Target, release factor glutamine methyltransferase: MRVISGKAKGHKLKTIEGFQTRPTTDRIKETLFNMIAFDLPQCQFLDLFSGSGAIGIEALSRGAQQCIFVEKSKKACEIIIENLEHTKLQQYAVLLQKDVEEALSLLKLQQKKFDIIFLDPPYQSVLAEEVCSKIVEYGLLKQQGYIIWERSAQIQRKEICGLNMVKEKNYKTTVMTFLALEEKEV

Starting nanobody (VHH) binder: QVQLQESGGGLVQAGGSLRLSCAASEHLDDFLTIGWFRQAPGKEREFVAAIINVGGSTYYADSVKGRFTISRDNAKRTQYLQMSSLKPEDTAVYYCAASNILSLRREPEDFEYWGQGTQVTVSS

Folding the sequences together gives this model.
């Protein structure tokens, strides 16, 4: 996996041994970041279930002001740290070695708000729906911000209270769903 | 319950040396980062030194770089701050810290667990 564009373009990223990137992941990452390119400069980015950090690092390379990485696995956190040092992006990063629920609670207490929140949970849509509901409940998404949910095409999306689907991109085995806050109109 | 306990503080003459110890109730490798902060009378708590447990990289505040050395002994669950060439300006309460938050800002809010502190006084 490589950084595709920005200030760390071309740098190789270390991956988690025994967990392999799907063959189309680099192509999908490029397509995703091309779609959001204008929203990245100076943005506050949250990378949930970060794995090797590839998504958050790409966001930082393309001008995100800060990326917060959430990853509970010690081995994955080690890889994120190594990748951040190799790409020289560590000054823009915060890493939380926590499960997502603990991390979201901390971010609420710190009154953090994000422009873009990315999630690619390793499990079924029930976990993603719970995480999205907490993001809304805790006020972690800026009014003009959005959530990007990467899922298997075999997983059906359910409605999530407080969020509207505003865009969806389908690839053969993968779907990228963009969710934004519902407008609170009288 | 994570517990941290400092020891080794005291009174020392300017130019002298002192070694602080911090015993942890957990293995140090259970944290992303371990380190030391200090607070002088009437001032904010400030960063002194840290180890990122992955890779063992060390970081120091500019005011102590070259004079202080942070280290650890995982078998004893203990981190150390070796202080040399001490100055009156180093007089402070020194706090041991640990966290599963890693940030290069090195602010107190990025550290989750704290010891009770040990006084270091450097006389002129």
């Amino acid at each position: 996996m490589r950084v595709i564009s920005g200030k760390a373009k071309g740098h190789k990223l270390k991956t988690i041994e025994g967990f392999q990137t799907r063959p189309t992941t680099d192509r999908i990452k490029e397509t995703l970041f091309n779609m959001i390119a204008f929203d990245l400069p100076q943005c506050q980015f949250l990378d949930l279930f970060s794995g090797s950090g590839a998504i958050g690092i790409e966001a930082l390379s393309r001008g995100a002001q800060q990326c917060i990485f959430v990853e509970k696995s010690k081995k994955a956190c080690e890889i994120i740290i190594e990748n951040l040092e190799h790409t020289k992006l560590q000054q823009y990063a915060v890493l939380l070695q926590k499960d997502v629920e603990e991390a979201l609670s901390l971010l609420k207490l710190q009154q953090k708000k994000f422009d873009i929140i990315f999630l690619d949970p390793p499990y079924q849509s029930v976990l993603a729906e719970e995480v999205c509901s907490k993001i809304v409940e805790y006020g972690l998404l800026k009014q003009q911000g959005y959530i990007i949910w990467e899922r298997s095409a075999q997983i059906q999306r359910k409605e999530i209270c407080g969020l509207n689907m505003v865009k969806e991109k389908n690839y053969k085995t993968t779907v990228m769903t963009f969710l934004a806050l519902e407008e609170k109109e009288v | 319950q994570v517990q941290l306990q400092e020891s080794g503080g005291g009174l020392v003459q300017a130019g002298g040396s002192l070694r602080l110890s911090c015993a942890a109730s957990e293995h140090l490798d259970d944290f992303l980062t371990i380190g030391w902060f200090r607070q002088a009378p009437g001032k904010e708590r400030e960063f002194v030194a840290a180890i990122i447990n992955v890779g063992g990289s060390t970081y120091y505040a500019d005011s102590v770089k070259g004079r202080f050395t942070i280290s650890r002994d995982n078998a004893k669950r203990t981190q150390y701050l070796q202080m040399s060439s001490l100055k009156p300006e180093d007089t402070a309460v020194y706090y041991c810290a640990a966290s599963n938050i890693l940030s290069l800002r090195r602010e107190p809010e990025d550290f989750e667990y704290w010891g009770q502190g040990t006084q270091v006084t450097v006389s002129s």

The site is a target strand running from Ala93 to Gln97, together with neighboring helices. Residues are numbered sequentially along each chain, without an antibody scheme. All structures, and the effect of every swap, are computed predictions rather than measurements.

The binder's CDR3 lies along the strand, with Asn100 and Leu102 making backbone hydrogen bonds to target Gln97 and Leu95, respectively. In CDR2, Val54 rests on target Glu78 and Ile81, and in CDR1, Leu32 meets target Leu95 and Gln97. Every swap is made in the binder.

Round 1 applies D29Y/I52L/E112M to the starting design. Asp29 in CDR1 has a backbone hydrogen bond to target Lys74, Ile52 in CDR2 grazes target Ile81, and Glu112 in CDR3 forms a salt bridge with target Lys98. Computed binding drops sharply, and the variant cannot be placed reliably on the target. Losing the charge pair may contribute, but the three effects cannot be separated.

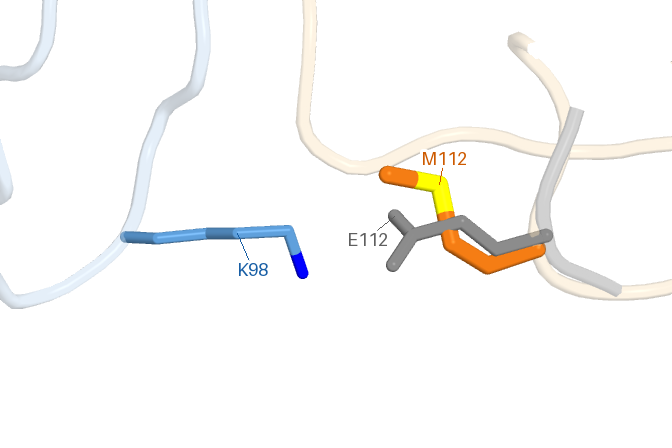
E112M laid onto the earlier design's pose, with the old side chain in gray, the new one in orange and target Lys98 in blue. In every panel, a dashed line is a polar contact in that particular model; a bond that most other predictions lack is treated as absent in the text.

Round 2 tests S57Y/I101M/L102M. Ser57 in CDR2 has no stable partner, while in CDR3 Ile101 sits against target Leu96 and Leu106, and Leu102 against target Ile81. The variant scores far below the starting design and has no dependable bound structure. Flexible methionines may fit these nonpolar surfaces less well than branched side chains do.

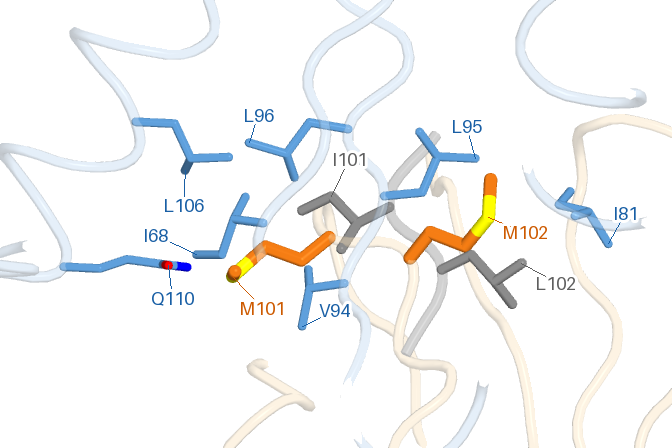
I101M/L102M with nearby target residues, including Ile81, Leu95, Leu96 and Leu106.

Round 3 stays within CDR3, with I101L/S103P/L104V. Ile101 contacts the two target leucines, Ser103 brushes target Ala93 and Val94, and Leu104 lies on target Gln90 and Gln91. The result is a large predicted loss, with the binding geometry unresolved. Proline restricts the backbone and could distort the adjacent strand pairing, although either other swap could be responsible.

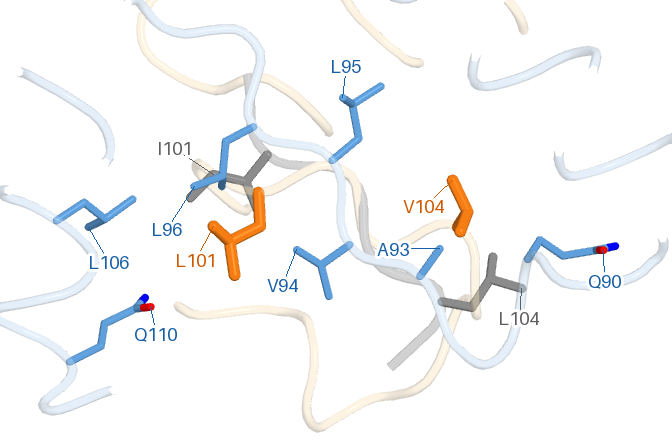
I101L/L104V with target residues including Gln90, Val94, Leu96 and Leu106.

Round 4 makes the single swap L102G, at the residue that touches target Ile81 and pairs with the backbone of target Leu95. It is predicted to weaken binding greatly, and no trustworthy placement emerges. Glycine can still form backbone hydrogen bonds, so the likely costs are lost side-chain packing and a more flexible loop.

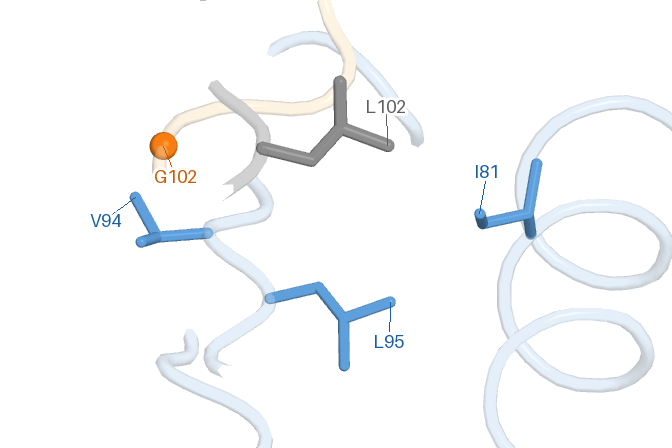
L102G beside target Ile81, Val94 and Leu95.

In round 5, I101T/L102I changes the pair that covers target Leu96, Leu106 and Ile81. Computed binding goes down steeply, leaving the new contacts uncertain. Threonine brings a hydroxyl to a nonpolar patch, and isoleucine moves the branch at position 102 closer to the backbone; either could spoil the fit.

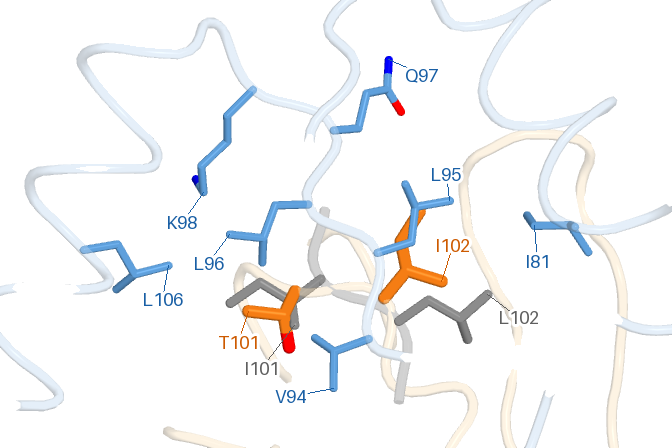
I101T/L102I with target Ile81, Val94 through Lys98, and Leu106.

Round 6 introduces Y59H in CDR2, where Tyr59 only skims target Glu85. The swap is predicted to be neutral and is not kept. His59 makes no consistent target contact, which suggests that this position is peripheral.

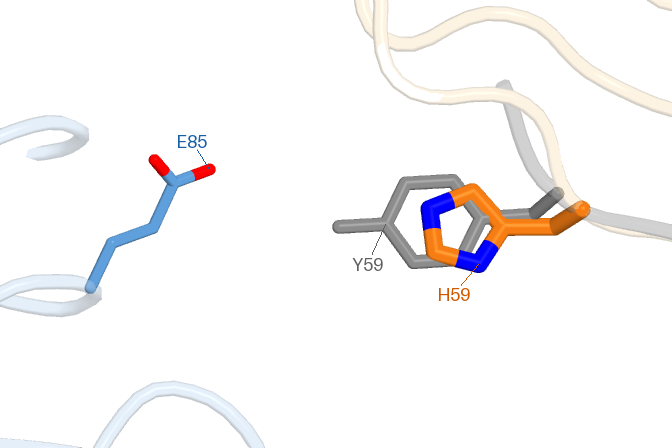
Y59H shown with target Glu85.

Round 7 combines S103F/E112D, replacing the serine near target Ala93 and Val94 and the glutamate paired with target Lys98. The pair is predicted to be strongly deleterious and yields no reliable complex. Phenylalanine may crowd the strand, and aspartate, though still negative, may be too short for the same salt bridge.

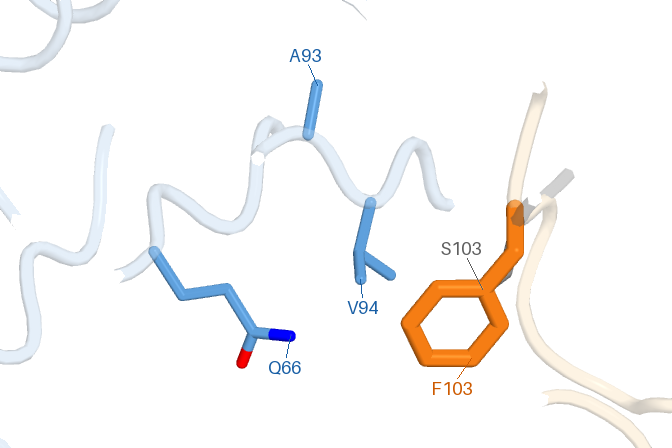
S103F with target Gln66, Ala93 and Val94.

Round 8 tests I101L/E112W, at the residues that meet target Leu96 and Leu106 and target Lys98, respectively. The variant scores far below the start, and its position on the target is unsettled. Tryptophan cannot form the salt bridge, and leucine changes the shape of a packed side chain, but their shares of the loss are unknown.

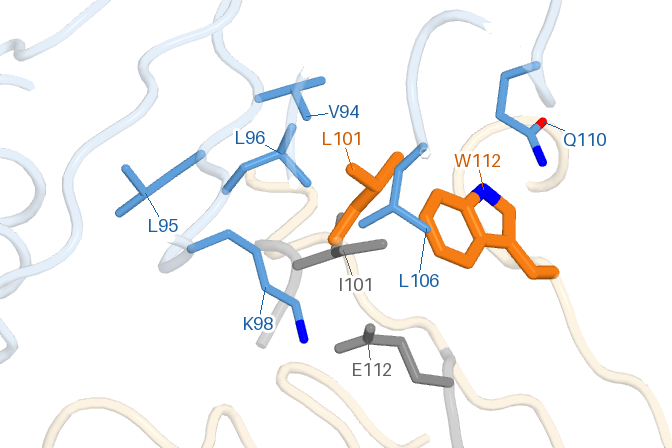
I101L/E112W with target residues including Leu96, Lys98 and Leu106.

Round 9 makes I52T alone, at a CDR2 residue in only light contact with target Ile81. A large predicted loss follows, without a credible bound arrangement. So slight a contact does not explain the result; Ile52 may help hold the binder's own loops in shape.

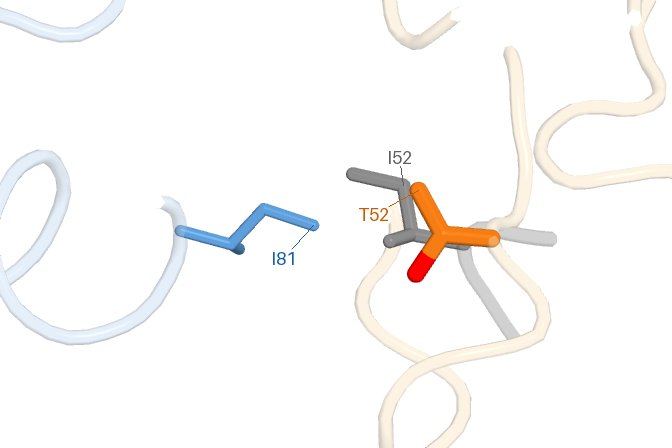
I52T beside target Ile81.

In round 10, E112Q replaces the partner of target Lys98 with an uncharged residue of similar size. The swap is predicted to weaken binding severely, and the binder is no longer placed with confidence. The starting design therefore appears to depend on this negative charge. It remains the best design so far.

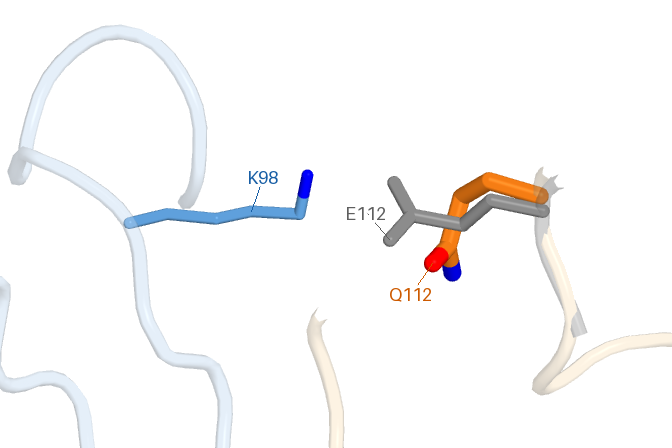
E112Q laid onto the earlier design's pose, with target Lys98.

Round 11 makes L102F, at the leucine that rests on target Ile81 and hydrogen bonds to the backbone of target Leu95. Computed binding goes up sharply, and the swap is carried forward. Phe102 keeps both interactions and also packs against target Gln90 and Leu95, probably because the ring fills the space between helix and strand more completely. Elsewhere, binder Arg105 gains contact with target Val94 and binder Glu109 forms a salt bridge with target Lys112, while binder Ile101 loses target Leu106.

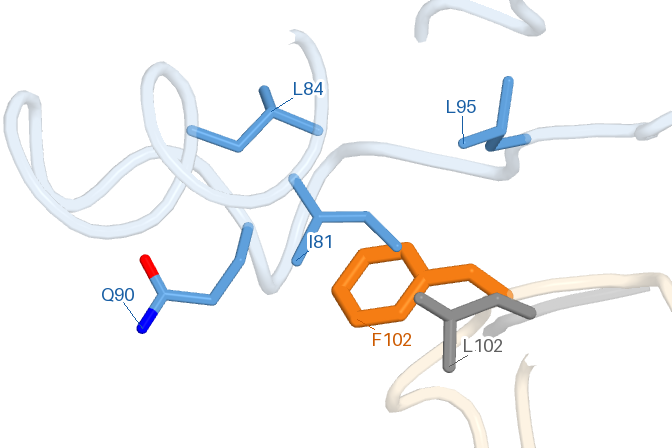
L102F among target Ile81, Leu84, Gln90 and Leu95.

Round 12 applies S57H/F102Y/E112S. Ser57 now grazes target Glu85, Phe102 lies on target Ile81, Gln90 and Leu95, and Glu112 still pairs with target Lys98. The variant scores about level with the best design so far and is not adopted. Tyr102 reproduces the phenylalanine's contacts, His57 remains marginal, and Ser112 has no steady partner. The contrast with round 10 suggests that an aromatic residue at 102 may make the salt bridge less necessary.

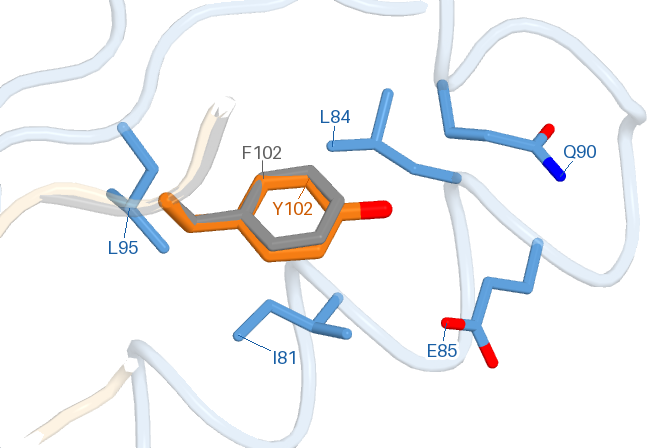
F102Y with target Ile81, Leu84, Glu85, Gln90 and Leu95.

Round 13 tests G55T/R106F, at CDR2 and CDR3 residues that have no persistent target contact. The pair is predicted to be beneficial, and both swaps are kept. Thr55 lies against target Glu85 and hydrogen bonds to it, while Phe106 still has no stable partner. Binder Ser57 also gains a hydrogen bond to that glutamate, binder Ile101 reaches target Lys98, and binder Arg105 leaves target Val94. Hydroxyl groups suit an acidic helix face and offer a plausible explanation, though neither swap is tested alone.

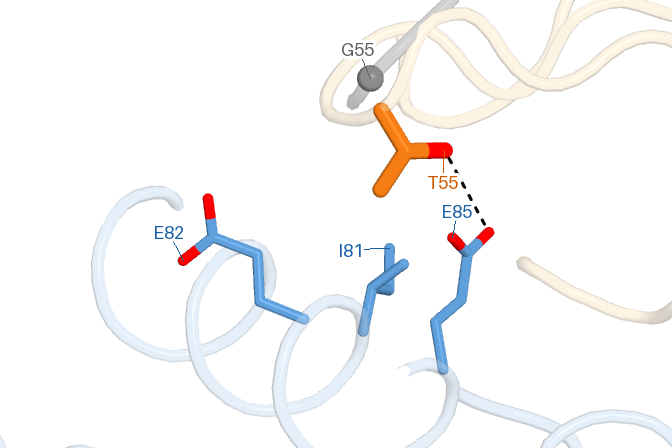
G55T beside target Ile81, Glu82 and Glu85.

Round 14 makes T55R/F102L/F106P, changing the threonine bonded to target Glu85, the ring between helix and strand, and a residue with no steady contact. The variant scores far below the best design so far. Arg55 forms salt bridges with target Glu82 and Glu85, but Leu102 lacks the ring's packing on target Gln90 and Leu95. Binder Val54 also loses target Ile81, and binder Ser57 loses its hydrogen bond. Given round 11, removing the ring is a likely cause, and the new charge pairs do not offset the combined losses.

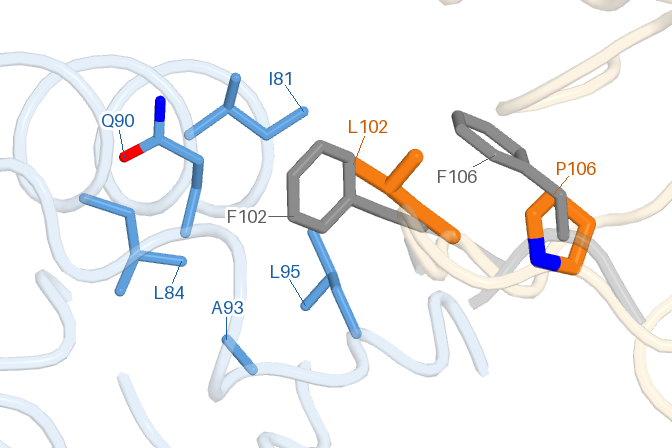
F102L/F106P with target Ile81, Leu84, Gln90, Ala93 and Leu95.

Round 15 pairs L32G/F102W. Leu32 at this stage touches target Cys77, Ile81, Leu95 and Gln97, sharing target Ile81 and Leu95 with binder Phe102. The predicted loss is large, and no bound structure can be assigned with confidence. Glycine removes a broad nonpolar contact, and tryptophan may be too large for a space that accepts phenylalanine or tyrosine.

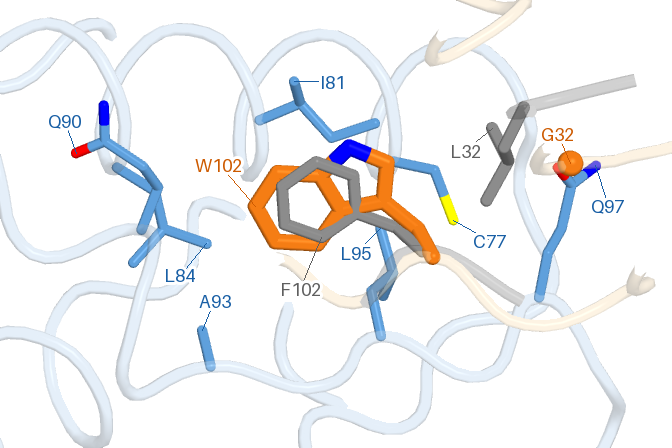
L32G/F102W with target residues including Cys77, Ile81, Gln90, Leu95 and Gln97.

Round 16 introduces D30W/I101W/S103L. In the best design so far, Asp30 of CDR1 forms a salt bridge with target Lys74, Ile101 contacts target Leu96 and Lys98, and Ser103 rests on target Val94. Computed binding falls a long way, with the placement left in doubt. All three side chains grow, so crowding, particularly along the strand, is a possible cause.

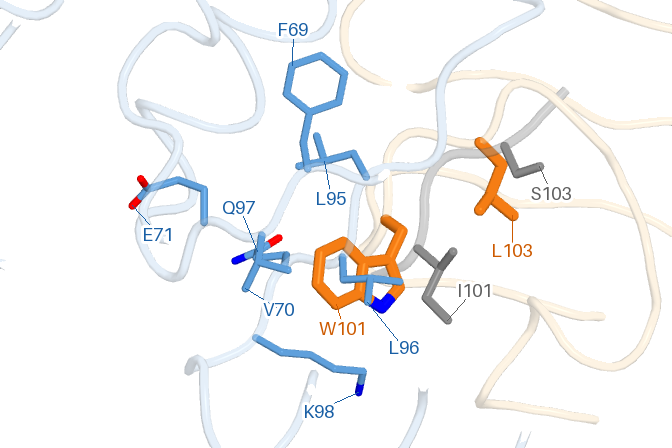
I101W/S103L laid onto the earlier design's pose, with target Phe69 through Glu71 and Leu95 through Lys98.

Round 17 introduces D30S/T33I/S103N. Asp30 pairs with target Lys74, Thr33 in CDR1 has no regular target contact, and Ser103 touches target Val94. The set is predicted to strengthen binding, and all three swaps are carried forward. Ser30 only brushes the lysine, Ile33 gains no partner, and Asn103 stays on the valine. Binder Thr55 adds contact with target Glu82, and binder Arg105 no longer sits close to the like-charged target Lys112. Reduced repulsion may help, but the swapped residues' own contacts do not explain the gain.

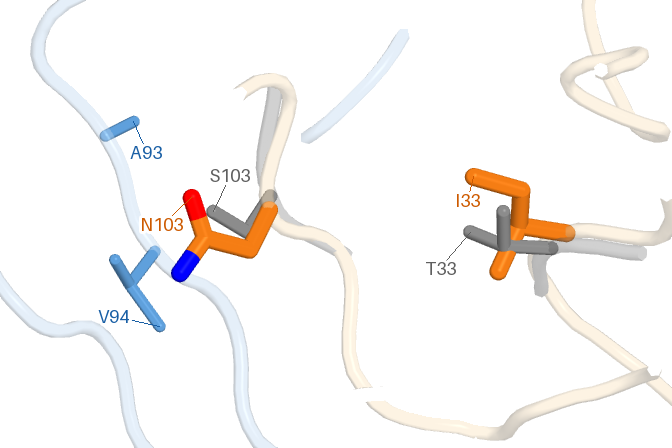
T33I/S103N with target Ala93 and Val94.

Round 18 tests V54I/I101M/F102L. Val54 lies on target Glu78, Ile81 and Glu82, Ile101 on target Leu96 and Lys98, and Phe102 on target Ile81, Gln90 and Leu95. The combination is predicted to be strongly deleterious. Of these packing contacts, Ile54 keeps only target Glu78, Met101 only target Leu96, and Leu102 only target Ile81, although its backbone pairing survives. Binder Leu32, Thr55 and Asn100 also lose packing, suggesting a general loosening to which the missing ring probably contributes.

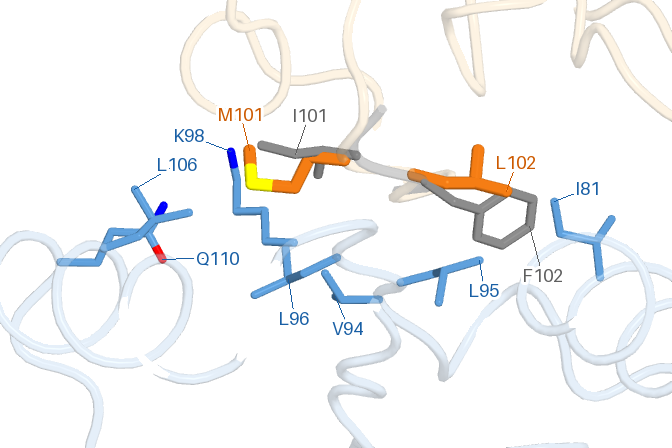
I101M/F102L with target residues including Ile81, Leu95, Leu96 and Lys98.

The best design overall comes from round 17, carries D30S/T33I/G55T/L102F/S103N/R106F, and scores far above the start, with a confidently predicted interface: QVQLQESGGGLVQAGGSLRLSCAASEHLDSFLIIGWFRQAPGKEREFVAAIINVTGSTYYADSVKGRFTISRDNAKRTQYLQMSSLKPEDTAVYYCAASNIFNLRFEPEDFEYWGQGTQVTVSS

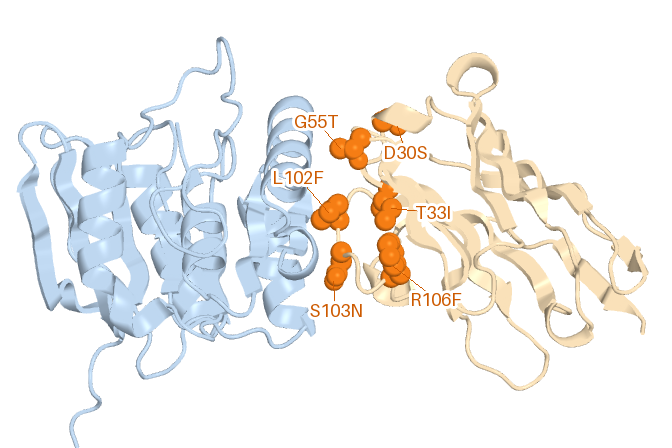
The final complex, with the target in pale blue, the binder in pale orange and side chains that differ from the start as orange spheres.

Against this target, the predictions favor a CDR3 that pairs its backbone with target Gln97 and Leu95 through binder positions 100 and 102, and that sets an aromatic ring at 102 against target Ile81, Gln90 and Leu95. Phenylalanine has the clearest support, and tyrosine appears tolerated. Leucine is much poorer, and glycine is poorer than leucine. Isoleucine is the safest choice at binder 101, since every replacement accompanies a large predicted loss, although none is tested alone. At binder 103, serine and asparagine are accommodated, whereas proline, phenylalanine and leucine appear only in losing combinations.

On the helix, the predictions favor nonpolar binder residues at 32, 52 and 54 around target Ile81, and small hydrogen-bond donors at binder 55 and 57 facing target Glu85. Binder Glu112 is worth keeping opposite target Lys98, though it seems to matter less once the ring is present. The changes to avoid are removing that ring, putting threonine at binder 52 and, more tentatively, stripping the side chain from binder 32 or adding much bulk along the paired strand.